The surface this binder covers is a mixed one: strands and loops supply aromatic and aliphatic side chains, while lysines and acidic residues from the strands and a nearby helix add charge of both signs. It belongs to a pyridine nucleotide-disulphide oxidoreductase dimerisation domain-containing protein from Alphaproteobacteria. The binder is a nanobody, a single antibody domain that reaches its target mainly through three loops, CDR1, CDR2 and CDR3. All structures and all effects on binding described here are computed by a prediction model; none has been measured in a laboratory.

Target sequence: MRKKKKFNYYNIPTAVFSYPNYAFVGFSEHEAKKKFTQVEVFKSTFTPLKYSMSKIKSKVFIKLIVSGKQQKIRGIHYIGENAAEIIQGFSVAVVNGLTKKQLDRTLGIHPTSAEEIVTLKNKQY

Starting binder sequence: EVQLVESGGGVVQPGGSLRLSCVASRIDYDLEVMAWYRQTPGNQRDWLATIIDDKVEFYADSVKGRFTVSRDNAKNTVYLQMNSLRPEDTALYYCRDELNAYWGQGTLVTVSS

Residues are numbered sequentially along each chain, not by an antibody scheme. In the starting model, binder E32 (CDR1) forms salt bridges with target K43 and K63, though it also sits near the like-charged target E29. Binder V33 and I52 pack on target F61, binder F58 (CDR2) on target P20, and binder L99 (CDR3) on target Y22, F61, K63 and H77. Binder W47 and T50 hydrogen-bond to the backbone of target Y19. This is the first parent; each candidate is compared with the parent of the moment, and replaces it only if predicted to bind better.

How does F58A together with N100Y, one replacement in CDR2 and one in CDR3, look for binding? Poor; predicted binding deteriorates, and the parent stays. In the parent, F58 packs on target P20 and N100 hydrogen-bonds to target S28. The candidate's complex is too uncertain to read new contacts from. Alanine is much smaller than phenylalanine, so lost packing may contribute, but the pair cannot be separated here.

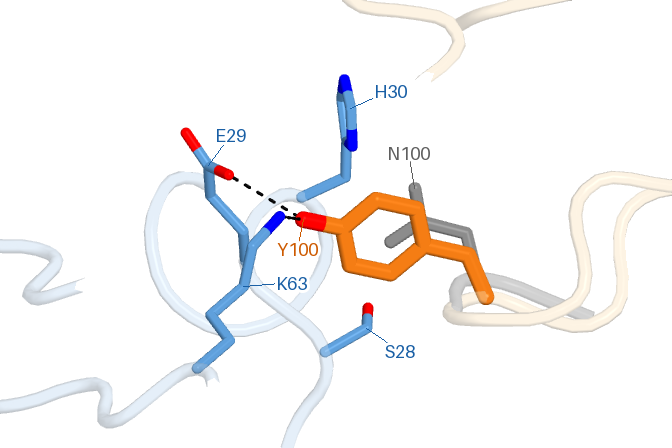
Close-up of N100Y, with the old side chain in gray, the new one in orange and target residues S28, E29, H30 and K63 in blue. In every panel, a dashed line is a polar contact in that particular model; the text follows the consensus of the predictions, so the two can differ.

Does R26S, at the start of CDR1, hurt the binder's binding? No, predicted binding is essentially unchanged, and the parent is kept. R26 only grazes target H30, and S26 makes no lasting contact at all. The model also loses the hydrogen bond from binder T50 to the backbone of target Y19, without a visible cost. Probably a side chain that contributes so little can be shortened freely.

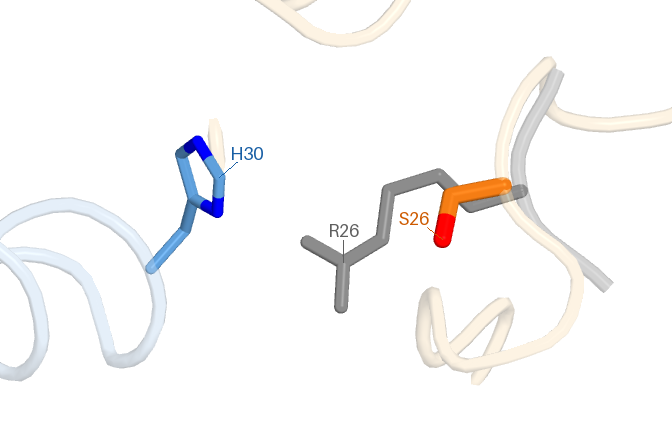
Close-up of R26S, with target residue H30.

Would V56D with F58I, both in CDR2, be a step backward for this binder? No, more like standing still, by the model's estimate; the parent remains. V56 packs on target K59 and F58 on target P20 beforehand, but the candidate's own contacts cannot be read with confidence. Isoleucine is still a bulky, greasy side chain, which may help position 58 cope, though an effect of one replacement could be hiding an opposite effect of the other.

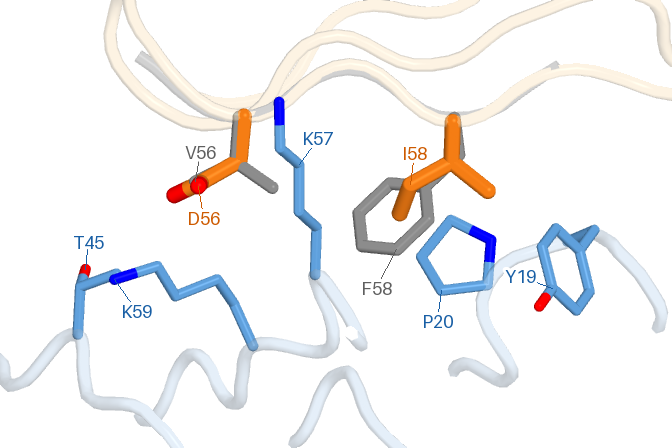
Close-up of V56D and F58I, laid onto the earlier design's pose, with target residues Y19, P20, T45, K57 and K59.

Can I order D30N, in CDR1, without worrying about losing binding? Yes, binding is expected to hold steady, though with no gain that would displace the parent. D30 merely brushes target K43. N30 instead hydrogen-bonds to target E29, and binder I52 adds packing on target I79. Removing a negative charge near an acidic residue is plausible chemistry, but these extra contacts bring no predicted advantage.

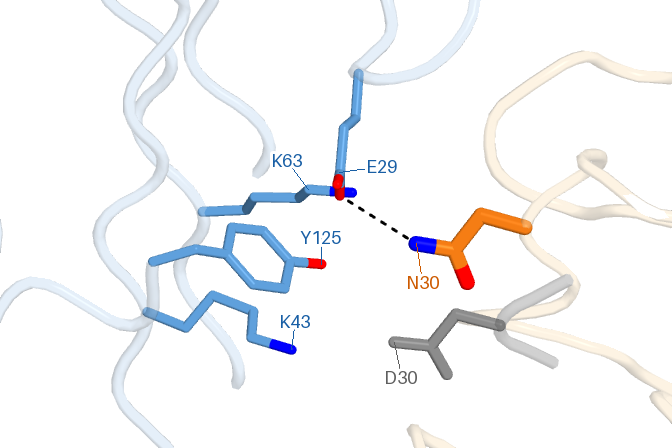
Close-up of D30N, with target residues E29, K43, K63 and Y125.

Would Y59F in CDR2 plus L99D in CDR3 tighten or loosen the grip on the target? Neither, likely: predicted binding is about the same, and the parent stays. Position 59 has no steady target contact before or after. L99 gives up its packing on F61, K63 and H77, while D99 packs on target Y22 and hydrogen-bonds to Y22 and H77. The binder also shifts, and binder D53 gains a salt bridge with target K63 as E32 loses its own with K43. New polar contacts may be offsetting the lost greasy ones.

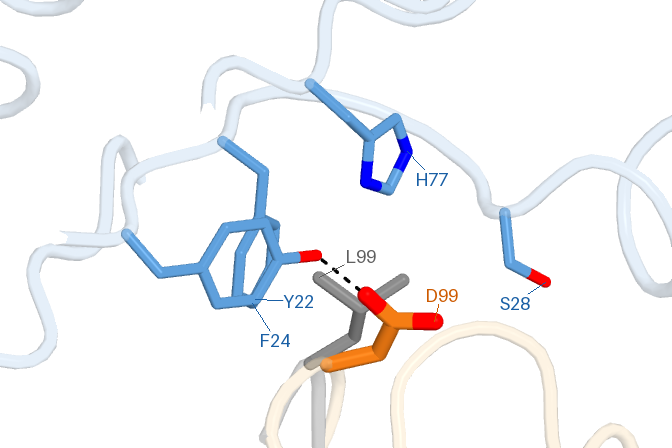
Close-up of L99D, with the old binder laid onto the new pose and target residues Y22, F24, S28 and H77.

How does F58G, in CDR2, look for binding? Poor; the model expects weaker binding, so the parent is unchanged. F58 packs on target P20, and glycine has no side chain with which to do so. The predicted complex is again too uncertain to show what replaces that contact. As this is a single replacement, the loss can be assigned to position 58, and missing bulk is the likely reason.

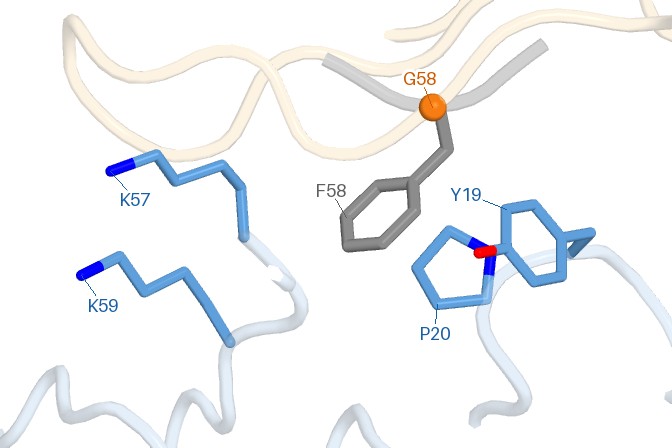
Close-up of F58G, with target residues Y19, P20, K57 and K59.

Does R26V, in CDR1, hurt the binder's binding? No, predicted binding is essentially unchanged, and the parent carries on. Arginine's faint touch on target H30 disappears, valine finds no steady partner, and binder T50 again loses its hydrogen bond to the backbone of target Y19. Polar serine and greasy valine both leave the prediction level, which suggests that this position matters little.

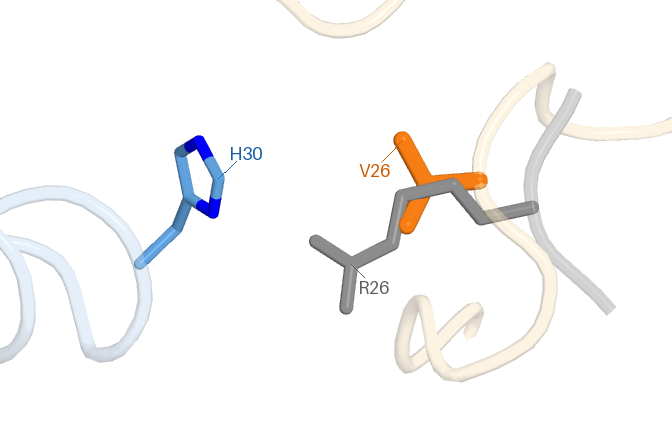
Close-up of R26V, with target residue H30.

Would F58W, in CDR2, be a step backward for this binder? No, a large step forward in predicted binding, and the candidate becomes the parent. F58 packs on target P20 alone; W58 packs on P20, K59, F61 and I79. The binder shifts, and some contacts are exchanged: T50 loses its hydrogen bond to the backbone of Y19 and E32 its salt bridge with K43, while V33 now packs on target Y22. The larger aromatic side chain probably helps by covering more of the target's greasy surface.

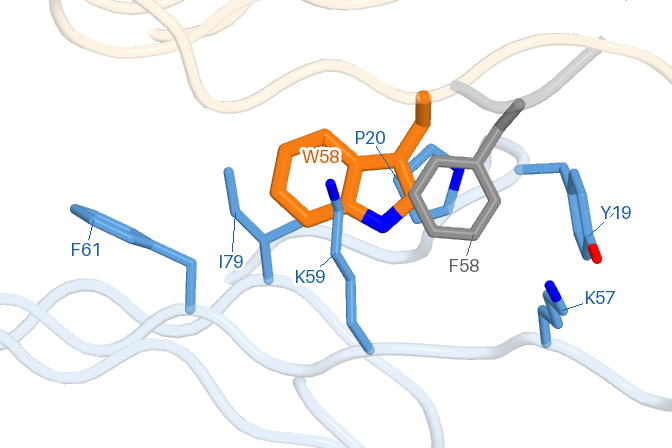
Close-up of F58W, with target residues Y19, P20, K57, K59, F61 and I79.

Can I order T50V in CDR2 with E98G in CDR3 without worrying about losing binding? No, binding likely drops, and by a large margin; the W58 parent stays. V50 packs on target P20, which T50 only grazes. E98 packs on target Y22, whereas G98 leaves just light touches on V16, F17 and Y22. Binder W47 also loses its hydrogen bond to the backbone of Y19. Glycine's missing side chain may weaken the CDR3 contact, but the pair leaves the blame unassigned.

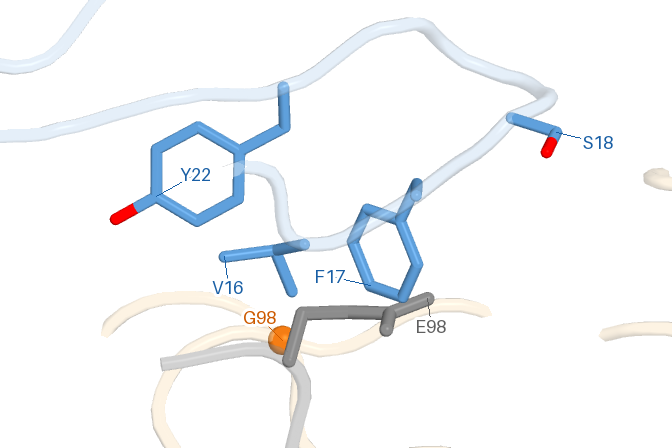
Close-up of E98G, with target residues V16, F17, S18 and Y22.

Would V33F in CDR1 plus I52L in CDR2 tighten or loosen the grip on the target? Loosen it, by a large predicted margin, so the parent is kept. F33 actually gains packing, reaching target P20 and I79 as well as Y22, while L52 keeps F61 but loses I79. The binder shifts, and W47 no longer packs on P20. A larger side chain at 33 may disturb a fit that already works, yet the contacts alone don't explain so large a loss.

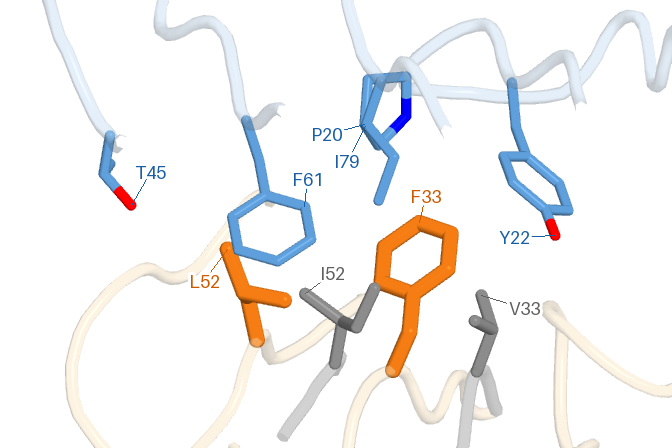
Close-up of V33F and I52L, with target residues P20, Y22, T45, F61 and I79.

How does D53G with V56I, both in CDR2, look for binding? Poor; predicted binding deteriorates severely, and the parent stays. D53 forms salt bridges with target K43 and K63, despite lying near the like-charged E29, and V56 packs on target F61. No reliable contacts can be read for the candidate. Glycine cannot supply the negative charge that pairs with the two lysines, a likely part of the loss, though V56I was changed at the same time.

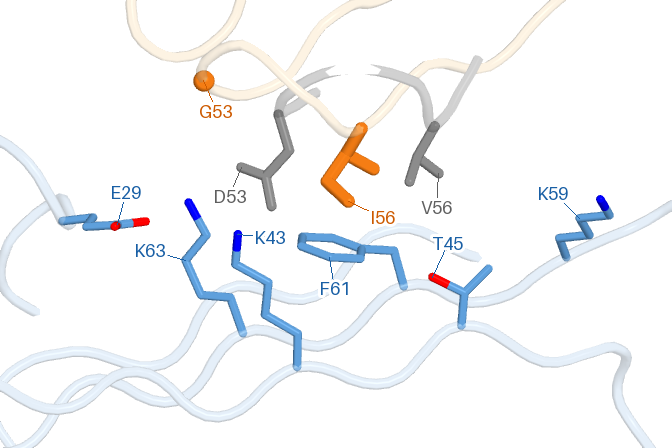
Close-up of D53G and V56I, with target residues E29, K43, T45, K59, F61 and K63.

Does E57W in CDR2 together with E98F in CDR3 hurt the binder's binding? Yes, the model predicts weaker binding, and the parent is retained. E57 makes a hydrogen bond through its own backbone to target K59; W57 has no steady contact. F98 extends the packing of E98 on Y22 to S18, P20 and I79, but the binder shifts and L99 stops packing on S28. The broader contact at 98 evidently doesn't rescue the pair, and which replacement does the harm remains open.

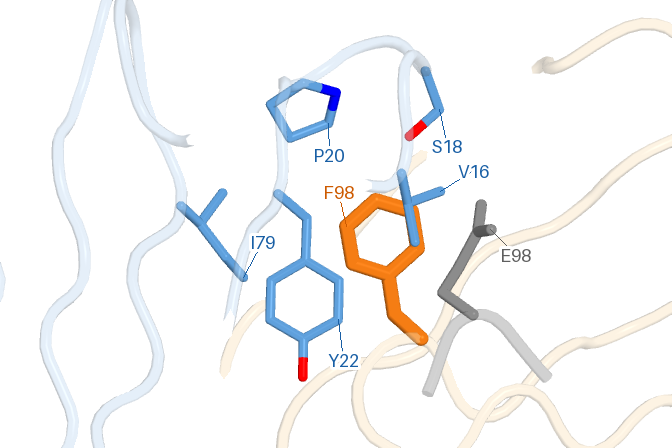
Close-up of E98F, with target residues V16, S18, P20, Y22 and I79.

Would L99Y, in CDR3, be a step backward for this binder? No, a step forward: predicted binding improves, and this candidate is the new parent. L99 packs on target F24 and S28. Y99 keeps both, adds packing on Y22, E31 and H77, and hydrogen-bonds to E31 and to the backbone of G26 and S28. The cost is a hydrogen bond from the backbone of binder D28 to target H30. Tyrosine likely suits this spot because it offers both an aromatic ring and a polar group.

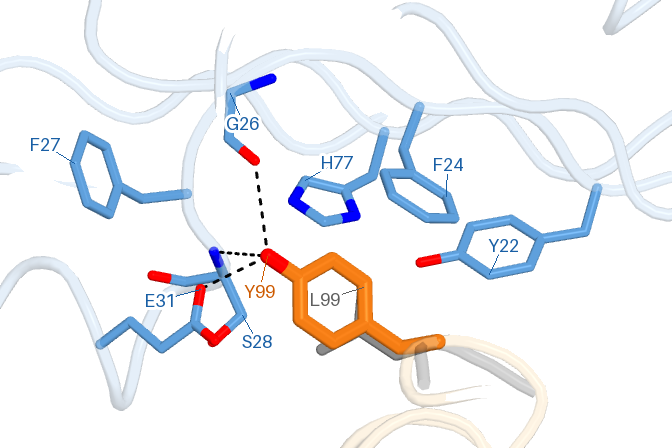
Close-up of L99Y, with target residues Y22, F24, G26, F27, S28, E31 and H77.

Can I order D53G in CDR2 with Y99L in CDR3 without worrying about losing binding? No, binding likely drops far below that of the parent, which stays. At stake are the salt bridges from D53 to target K43 and K63, and the packing and hydrogen bonds of Y99 around F24, S28 and E31. The candidate's contacts are too uncertain to describe. Glycine lacks the charge and leucine the polar group, so both may contribute, in unknown shares.

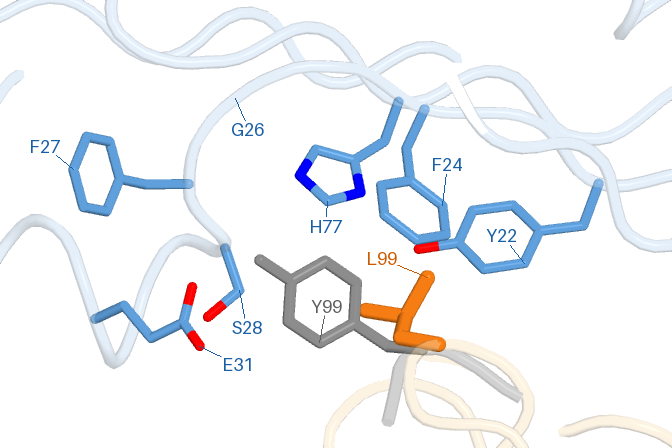
Close-up of Y99L, laid onto the earlier design's pose, with target residues Y22, F24, G26, F27, S28, E31 and H77.

Would E32R, in CDR1, tighten or loosen the grip on the target? Loosen it, the model suggests, so the parent is unchanged. E32 hydrogen-bonds to target H30, and R32 finds no steady partner. The backbone of binder D28 regains its hydrogen bond to H30, but that isn't enough to compensate. Reversing the charge probably suits this position poorly, with target lysines in the neighborhood.

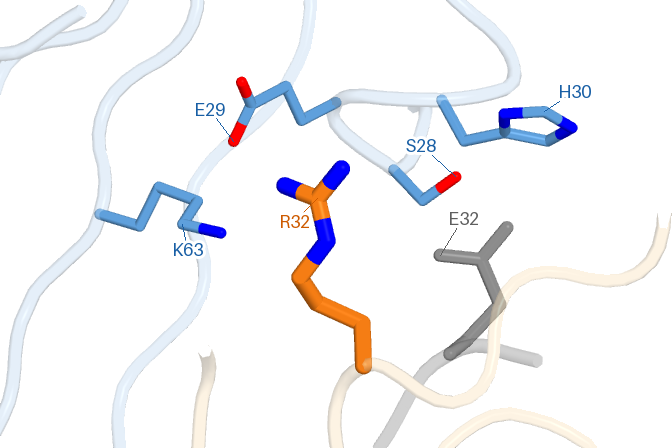
Close-up of E32R, with target residues S28, E29, H30 and K63.

How does T50Y, in CDR2, look for binding? Poor; predicted binding weakens, and the parent stays. T50 barely reaches target P20, while Y50 packs on it and hydrogen-bonds to S18 and to the backbone of P20. Binder E32 also gains a hydrogen bond to the backbone of E29. Against that, Y99 loses its packing on Y22. The larger side chain may crowd a good arrangement, but the contact changes don't settle the matter.

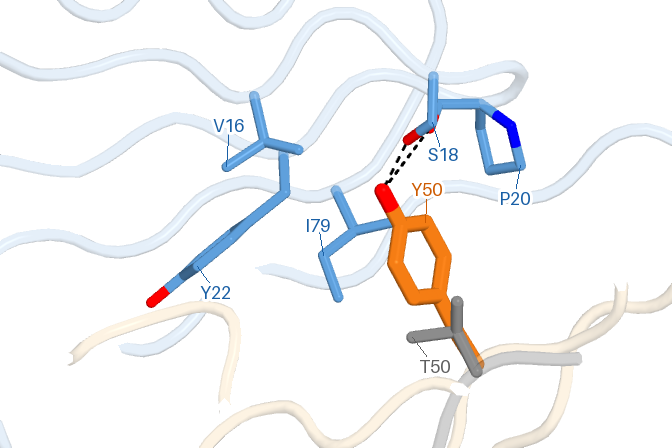
Close-up of T50Y, with target residues V16, S18, P20, Y22 and I79.

Does D54E in CDR2 with E98L in CDR3 hurt the binder's binding? No, it helps: predicted binding improves, and the candidate becomes the parent. Position 54 has no steady target contact with either acid. At 98, glutamate packs on target Y22, and leucine packs on both Y22 and V16. A greasy side chain is a natural match for valine and tyrosine, so E98L is the likelier source of the gain, though the pair was never split.

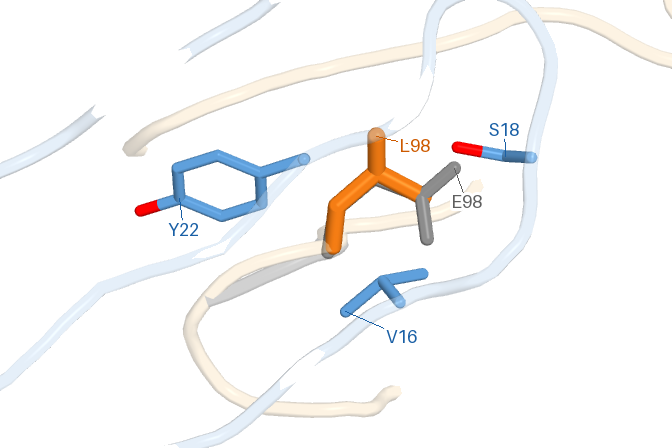
Close-up of E98L, with target residues V16, S18 and Y22.

That last parent is the best design overall, predicted to bind far better than the start. It carries F58W, L99Y, D54E and E98L, and its interface is modelled with confidence.

Final binder sequence: EVQLVESGGGVVQPGGSLRLSCVASRIDYDLEVMAWYRQTPGNQRDWLATIIDEKVEWYADSVKGRFTVSRDNAKNTVYLQMNSLRPEDTALYYCRDLYNAYWGQGTLVTVSS

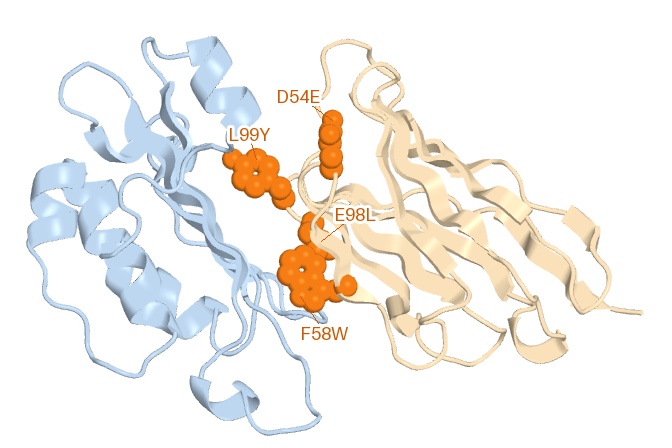
The whole final complex, with the target in pale blue, the binder in pale orange and the side chains that differ from the start as orange spheres.

What does this target want from a binder? The predictions favor a large aromatic side chain at binder position 58, over target P20, K59, F61 and I79: tryptophan does far better than phenylalanine, glycine does worse, and alanine does worse in a pair. Isoleucine holds level, but only alongside V56D. At 99, tyrosine is the best choice seen, packing around target Y22, F24 and S28 while hydrogen-bonding to E31.

Position 98 seems to want a medium-sized greasy side chain against target V16 and Y22. Leucine is in the improved pair, while glycine and phenylalanine are in losing ones, so this lesson stays tentative. Keep an acid at 53, facing target K43 and K63; both candidates with glycine there fall far behind, though each also carries a second replacement. Keep glutamate at 32, where arginine is predicted to weaken binding.

Be wary of enlarging side chains that already fit. T50Y loses ground despite new contacts, and so does the pair V33F and I52L. Position 26 tolerates change, and so does 30, at least to asparagine, so neither looks like a promising place to seek gains. More contacts in a model don't guarantee a better prediction; what the predictions favor is broad aromatic packing, well-placed negative charge near the lysines, and neighbors left undisturbed.